Mutational analysis of a nanobody designed against a chalcone isomerase domain-containing protein

The target is a chalcone isomerase domain-containing protein from a Candidatus Competibacteraceae bacterium.

Target sequence: MLDNVQLARNGEGVRKRFGMDIYEMAFYLSRATADAKQAIALPGPKQLRFVAQRRLGGGMLGTALLNGMRKNLPAGQEAFYLPYIGEIVKIFKTEPDIREGQTFRIDLLPNRGTHFYIDDKLKGKPIQASGFNEAVLGIWLGRRPVDVDLKRNLLAGAA

Starting nanobody, numbered sequentially along the chain: QVQLVESGGGLVQTGGSLRLSCAASGRTSSLKTMGWFRQAPGKEREFVSSIRLSRGSTFYANSVKGRFTISRDNAKNTVYLQMNSLKAEDTAVYYCAAHERYPLDPDRAEAYAYWGQGTQVTVSS

Structure prediction before any mutation:
């Protein structure tokens, strides 16, 4: 339950780089959806849950989120979102490194913004910018996702 | 390939104690999580406990909290389940499980790639 809506796991997968597991994640929304555009556009709350498979530097995480969002923003929209992306970078820059086995999550709430949690504790202020929830989802589900295999696995939900 | 072998099961009276062991062999350096599930006759396999091997973080089913303790000996590639204050409802085959990642949901059997053959625990009243 999130925001009084029952969510289901749509898919799960592992972010890999150079043969190493970086984090495992799962994508949740209110209805199983195999198409990335339909998943991003579906009304209602969404959630991304993560568990680190190794130590993750906060500066590296912030930079990775920044780059992932920028690669997937529509032309001409980067300047609008840049201050809000900066808030994400601040959150991870001011936190200790994410330790091996530690959990974090992103709650994507309609009209209440994007909420970042580490070990179930809210970090920073929620980010309330039009379209920001969708921009965050673009990191994993956009046209230039961080990991093509991960995107496919996050959208495997009709099983 | 990883092989898991459970031991330590047996017959015990209500209120008694048992200690289960699960020894891992093969490519054990890749393992990050080990745990215990159990299955009583006619019931689905249920989560008992798990441990993250690097940091020692533990998880327990509500039905066993305070009575069971999971621990690890990484040098021996072995996890233990100390079961105290045993009840008739603890009667089951206990299975060791392991995985090469930290699962998002450590209480779900589907999260574990490797399984032992099980060891019977019988609690007589």
């Amino acid at each position: 339950m999130l925001d009084n809506v029952q969510l289901a796991r749509n898919g799960e997968g592992v972010r890999k780089r150079f043969g190493m597991d970086i984090y495992e994640m799962a994508f949740y929304l209110s209805r199983a959806t195999a198409d990335a555009k339909q998943a991003i556009a579906l009304p209602g709350p969404k959630q991304l849950r993560f568990v680190a498979q190794r130590r993750l530097g906060g500066g590296m995480l912030g930079t990775a989120l920044l780059n992932g969002m920028r690669k997937n923003l529509p032309a001409g929209q980067e300047a609008f979102y840049l201050p809000y992306i900066g808030e994400i970078v601040k959150i991870f820059k001011t936190e200790p490194d994410i330790r091996e086995g530690q959990t974090f999550r992103i709650d994507l709430l309609p009209n209440r913004g994007t909420h970042f949690y580490i070990d179930d504790k809210l970090k920073g202020k929620p980010i309330q910018a039009s379209g920001f929830n969708e921009a965050v989802l673009g990191i994993w589900l956009g046209r230039r996702p961080v990991d093509v295999d991960l995107k496919r696995n996050l959208l495997a939900g009709a099983a | 390939q990883v092989q898991l072998v459970e031991s330590g099961g047996g017959l015990v009276q209500t209120g008694g104690s048992l200690r289960l062991s699960c020894a891992a062999s093969g490519r054990t350096s890749s393992l990050k999580t080990m745990g215990w599930f159990r299955q009583a006759p006619g019931k689905e396999r249920e989560f008992v406990s798990s441990i993250r091997l690097s940091r020692g973080s533990t998880f327990y089913a509500n039905s066993v909290k305070g009575r069971f303790t999971i621990s690890r000996d990484n040098a021996k590639n072995t996890v233990y389940l100390q079961m105290n204050s045993l009840k008739a409802e603890d009667t089951a085959v206990y299975y060791c499980a392991a995985h090469e990642r930290y699962p998002l949901d450590p209480d779900r059997a589907e999260a574990y790639a490797y399984w032992g053959q099980g060891t019977q625990v019988t609690v007589s009243s």

All structures and binding effects below are computed predictions, and confirming them would take experiments.

Trial 1. The nanobody with S54→R/L104→I/D105→S is predicted to bind more tightly than the starting design and becomes the incumbent. In CDR2, S54 only grazes target E100, whereas arginine forms a salt bridge with it. In CDR3, I104 keeps the leucine's packing against target E24, M25, A26, R49, F50 and V51, adding contact with E12 and a backbone hydrogen bond to E24. Position 105 trades a salt bridge with target R9 for a hydrogen bond to E12. The gain cannot be assigned to any one mutation.

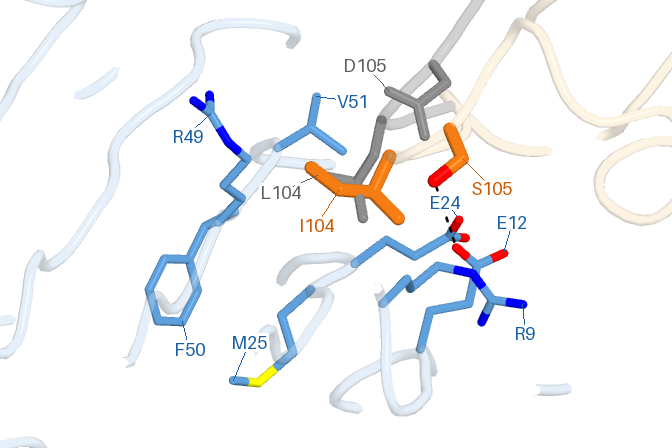
L104→I/D105→S near target R9, E12, E24 and V51, with old side chains in gray, new ones in orange and target residues in blue. Throughout, dashed lines are the polar contacts of just the one model drawn; the description keeps to bonds found in a majority of the models.

Trial 2. With R101→G/I104→Y, both in CDR3, the modelled interaction gets much weaker, and the incumbent stays. No reliable binding pose emerges. Glycine removes the side chain that lies against target V14, D21 and Q53 and pairs with E24, while tyrosine may be too bulky for the site that isoleucine fills. Either could be responsible.

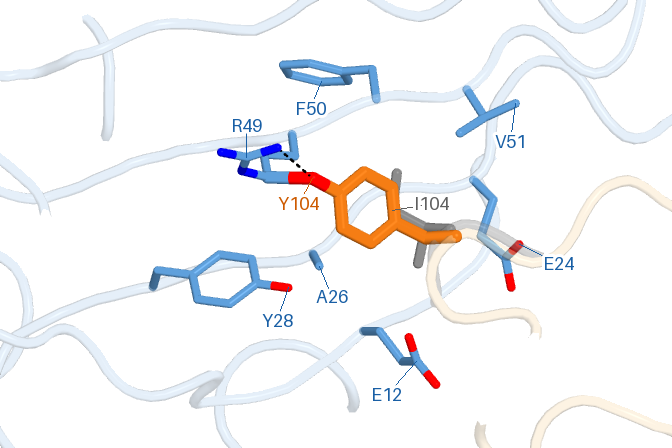
I104→Y among target E24, A26, R49, F50 and V51.

Trial 3. S105→E leaves predicted binding about the same and is not kept. The glutamate gives up serine's hydrogen bond to target E12 for a salt bridge with R9 and a hydrogen bond to Y28. Meanwhile, nanobody I104 loses its contact with target E12 and its backbone bond to E24. The gains and losses appear to cancel.

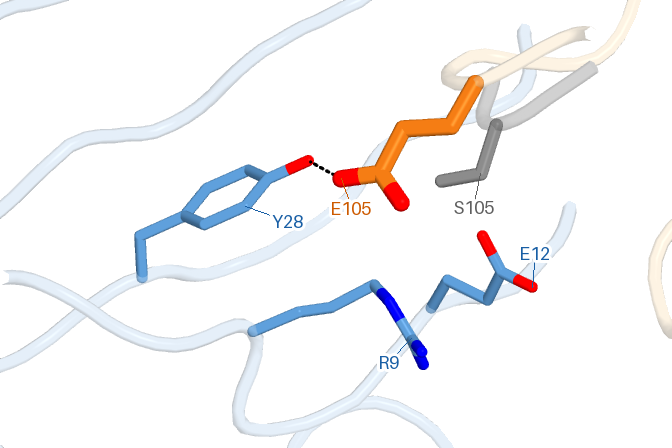
S105→E beside target R9, E12 and Y28.

Trial 4. Y102→F/P103→F/R108→V comes out far behind in the prediction and is discarded. The model cannot place this CDR3 variant with confidence. Phenylalanine lacks the hydroxyl with which nanobody Y102 can hydrogen-bond to target E100, and valine is much shorter than R108, which lies against the like-charged target R9. P103 only brushes target E24 and V51, but its rigid ring may shape the loop. These effects cannot be separated.

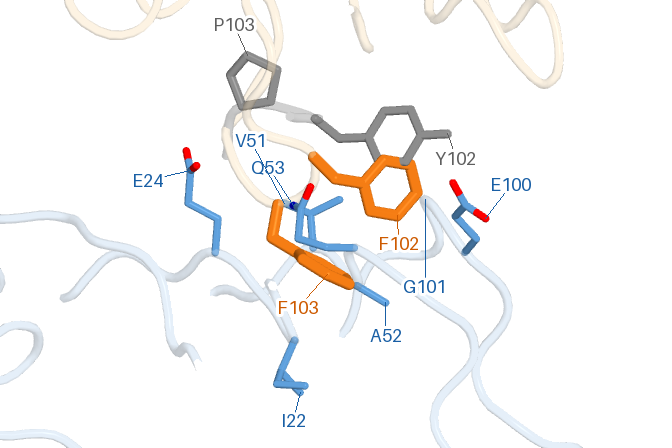
Y102→F/P103→F, laid onto the earlier design's pose, near target E24, V51, Q53 and E100.

Trial 5. R55→L, in CDR2, is superior by the score and becomes the incumbent. The arginine sits close to target R99, another positive charge, while the leucine makes only light contact with target E100 and G101. Relief of repulsion is therefore the likeliest explanation. The gain comes even though nanobody I104 loses its contact with target E12 and its backbone bond to E24.

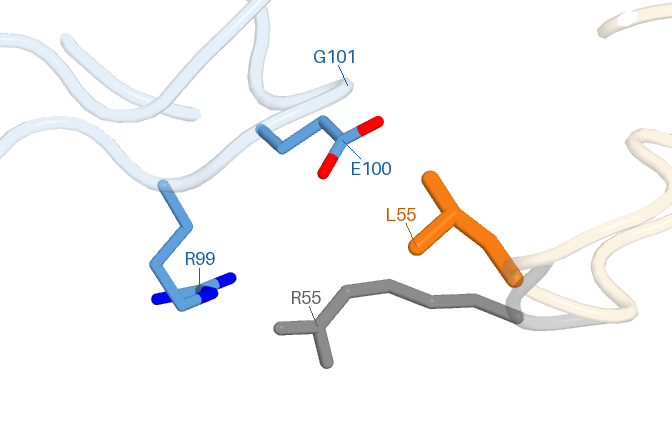
R55→L beside target R99, E100 and G101.

Trial 6. R54→G/R101→K is predicted to bind more weakly, so the incumbent stands. Glycine forfeits the salt bridge to target E100. Lysine pairs with target D21 instead of E24, loses the packing on V14 and Q53, and remains near the like-charged K16. Nanobody K32 also loses its hydrogen bond to the backbone of target Q53. Some new packing by CDR2 evidently does not compensate.

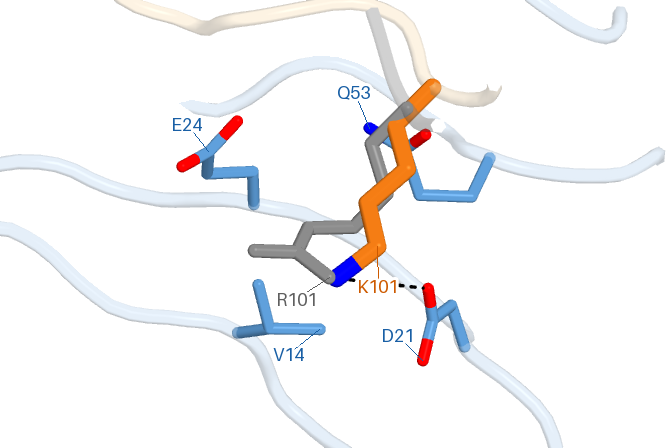
R101→K near target V14, D21, E24 and Q53.

Trial 7. R54→K/I104→T comes out level with the incumbent in the prediction and is not adopted. Lysine preserves the salt bridge to target E100. The smaller threonine still touches target E24, M25 and V51, but no longer A26, R49 or F50. Nanobody Y102 gains packing on target V51, and S105 a hydrogen bond to target Y28, which may offset that loss.

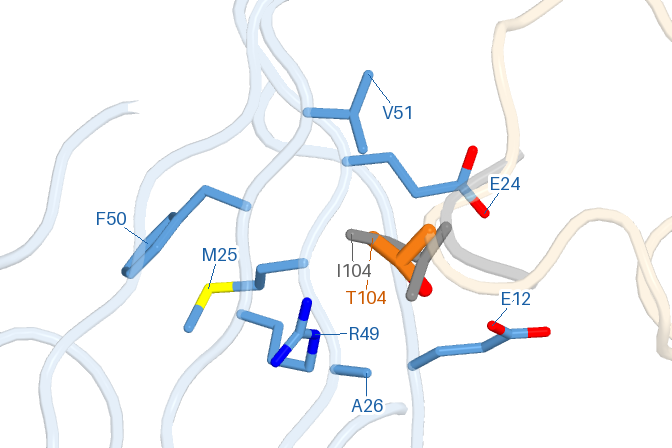
I104→T among target E24, M25, A26, R49, F50 and V51.

Trial 8. Y102→Q is far inferior by the score and is dropped. Glutamine keeps the backbone hydrogen bond to target Q53 and packs against target V51, Q53 and G101, but loses both the packing and the hydrogen bond with E100. A few contacts gained elsewhere do not rescue it. As the only mutation, it shows that this position matters, probably because tyrosine combines a broad, rigid ring with a hydroxyl that reaches target E100.

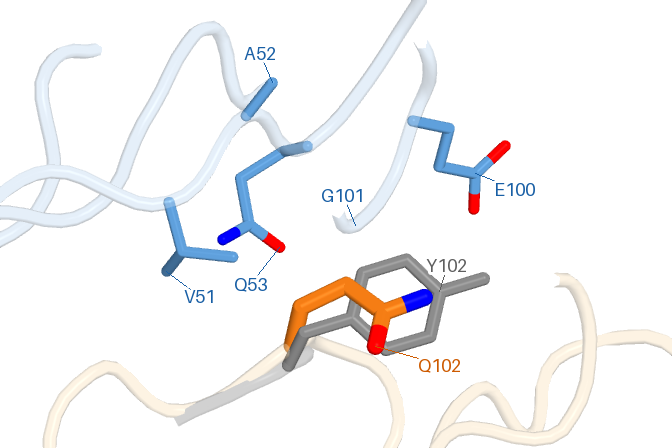
Y102→Q beside target V51, Q53, E100 and G101.

Trial 9. The modelled interaction gets weaker with R101→H/R108→E, and neither mutation is retained. Histidine packs on target V14 and D21 and hydrogen-bonds to D21, but loses Q53 and the salt bridge to E24. Glutamate at 108 turns the repulsion with target R9 into a salt bridge, yet gives up the one that arginine makes with E12 in the incumbent. With opposite target charges so close together, reversing this charge may simply exchange partners.

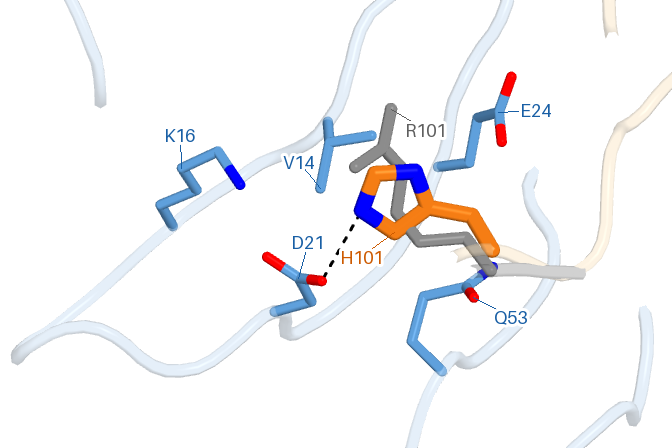
R101→H near target V14, K16, D21, E24 and Q53.

Trial 10. R52→Y/R54→G/L55→A leaves the modelled interaction essentially unchanged, and the incumbent stays. Tyrosine loses the arginine's hydrogen bond to the backbone of target G101, but still packs there and adds V51. Alanine also rests on target G101, while glycine removes the salt bridge to E100. That bridge is thus dispensable in this combination, perhaps because of the new packing and small contact gains in CDR3.

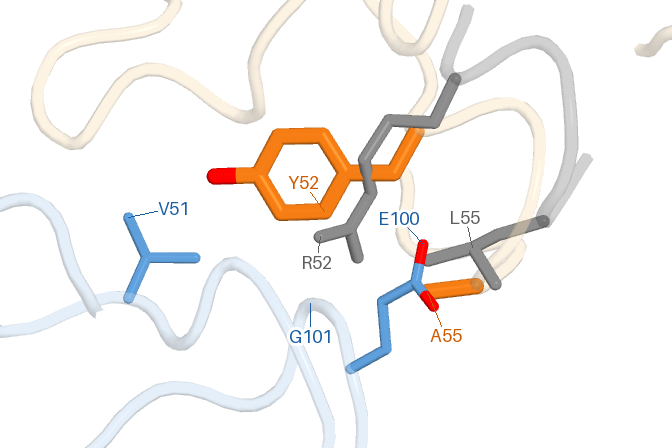
R52→Y/L55→A beside target V51, E100 and G101.

Trial 11. R54→L/S105→G/R108→K is predicted to bind far more weakly and is set aside. No trustworthy pose is found. Leucine cannot form the salt bridge to target E100, glycine may loosen CDR3 where serine lightly touches target E12 and Y28, and lysine may not reproduce arginine's contacts with R9 and E12. Since trial 10 tolerates losing the bridge to E100, that loss alone is an unlikely explanation.

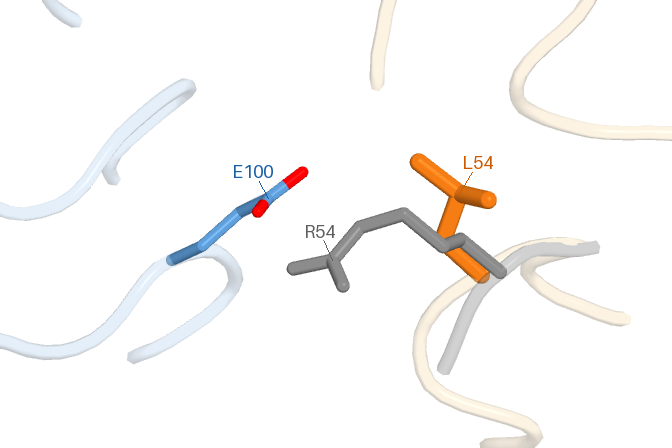
R54→L, laid onto the earlier design's pose, beside target E100.

Trial 12. R101→K on its own comes out behind in the prediction, leaving the incumbent in place. Lysine packs on target V14 and D21 and forms a salt bridge with D21, but loses the contacts with Q53 and E24. Positive charge alone is therefore insufficient, and arginine's longer reach and flat guanidinium group probably suit this surface better. This mutation could also account for the decline in trial 6.

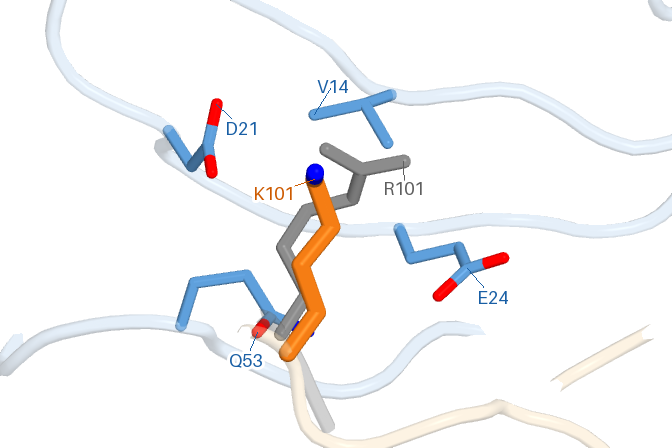
R101→K alone, with target V14, D21, E24 and Q53.

Trial 13. L55→Y/P103→Y makes the modelled interaction much weaker and is not carried forward. Y55 gains hydrogen bonds to target R99 and D119 and packs on target R99, G101 and Q102. Y103, like the proline, scarcely meets target E24 and V51. However, nanobody R101 loses its packing on target D21 and its salt bridge to E24. The local contacts do not explain so large a decline, though replacing the proline may disturb CDR3, as it may in trial 4.

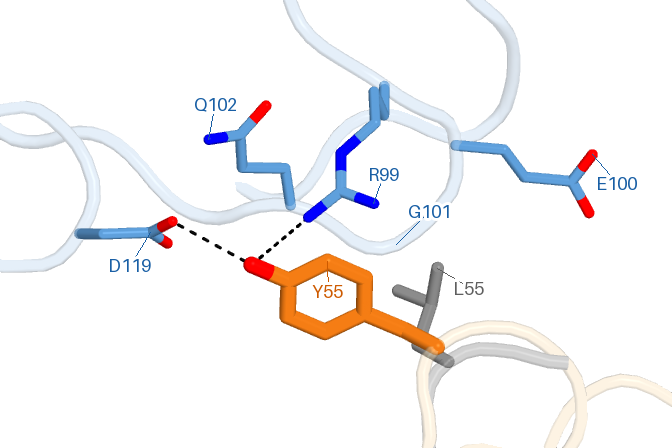
L55→Y, with the old binder laid onto the new pose, near target R99, G101, Q102 and D119.

Trial 14. R52→Y/A111→K comes out ahead in the prediction and becomes the incumbent. Y52 packs on target V51 in place of arginine's contacts with target G101, and nanobody L55 settles against target R99, G101 and Q102. In CDR3, where A111 has no lasting contact, lysine forms salt bridges with both target E12 and E24. Nanobody R101 now pairs with target D21 instead of E24. The double bridge is a plausible source of the gain, but neither mutation is tested alone.

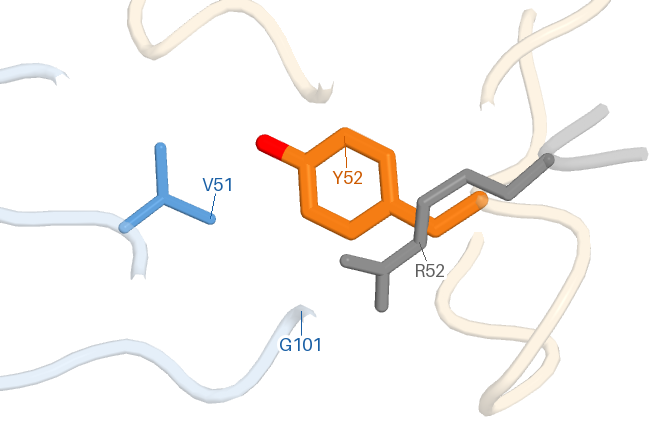
R52→Y beside target V51 and G101.

Trial 15. R101→L/Y102→R is far inferior by the score, and the incumbent is unchanged. The variant has no dependable pose. Leucine cannot keep the salt bridge to target D21, and arginine replaces the ring that lies against target V51, Q53, E100 and G101. The result agrees with the single mutations at these positions in trials 8 and 12.

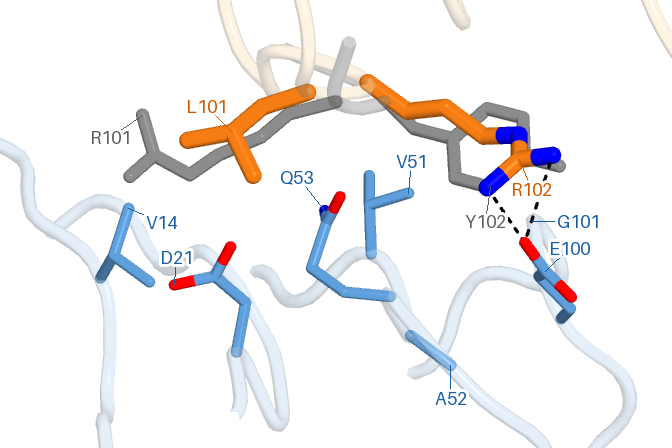
R101→L/Y102→R near target V14, D21, V51, Q53 and E100.

Trial 16. R101→L/Y102→G/S105→R is predicted to bind much more weakly and is rejected. Again the model settles on no clear pose. Besides removing the charge at 101 and the whole side chain at 102, the variant replaces a serine that hydrogen-bonds to target R9 and E12 with a long cation that R9 may repel. The individual contributions are unresolved.

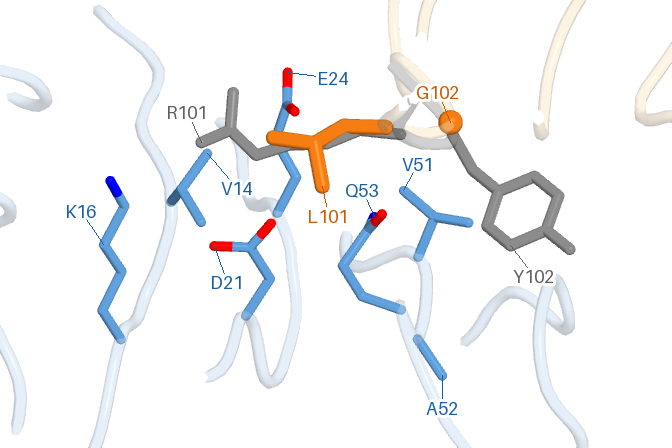
R101→L/Y102→G, laid onto the earlier design's pose, near target V14, D21, V51 and Q53.

The best design is that of trial 14, which carries R52→Y/S54→R/R55→L/L104→I/D105→S/A111→K. It comes out far ahead of the starting nanobody in the prediction, and its interface is modelled with confidence.

Final sequence: QVQLVESGGGLVQTGGSLRLSCAASGRTSSLKTMGWFRQAPGKEREFVSSIYLRLGSTFYANSVKGRFTISRDNAKNTVYLQMNSLKAEDTAVYYCAAHERYPISPDRAEKYAYWGQGTQVTVSS

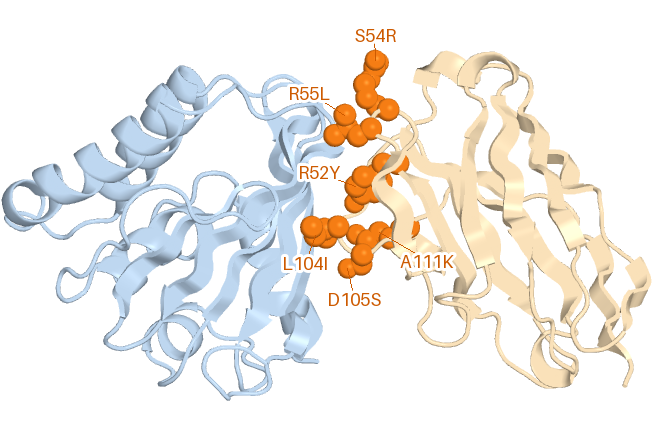
The whole final complex, with the target in pale blue, the nanobody in pale orange and side chains that differ from the start as orange spheres.

The predictions favor an interface centered on CDR3. The clearest preferences are tyrosine at nanobody position 102, spanning target V51, Q53, E100 and G101, and arginine at 101, against target V14 and D21. Position 104 suits a medium-sized aliphatic side chain on the strand surface around target M25, A26, F50 and V51, although threonine is tolerated in one combination. Position 105 accepts serine or glutamate near target R9 and E12.

Around this core, the favored design meets acidic target residues with positive charges: R108 at E12, K111 at E12 and E24, and K32 and R54 at E100. None of these is tested alone, and R54 can be replaced in some combinations. In CDR2, tyrosine at 52 covers target V51, and an uncharged residue such as leucine is preferred at 55.

The predictions argue against a positive charge at 55 beside target R99 and against replacing R101 or Y102. Aromatic residues at 103 or 104 also appear unfavorable, although they are only tried alongside other mutations.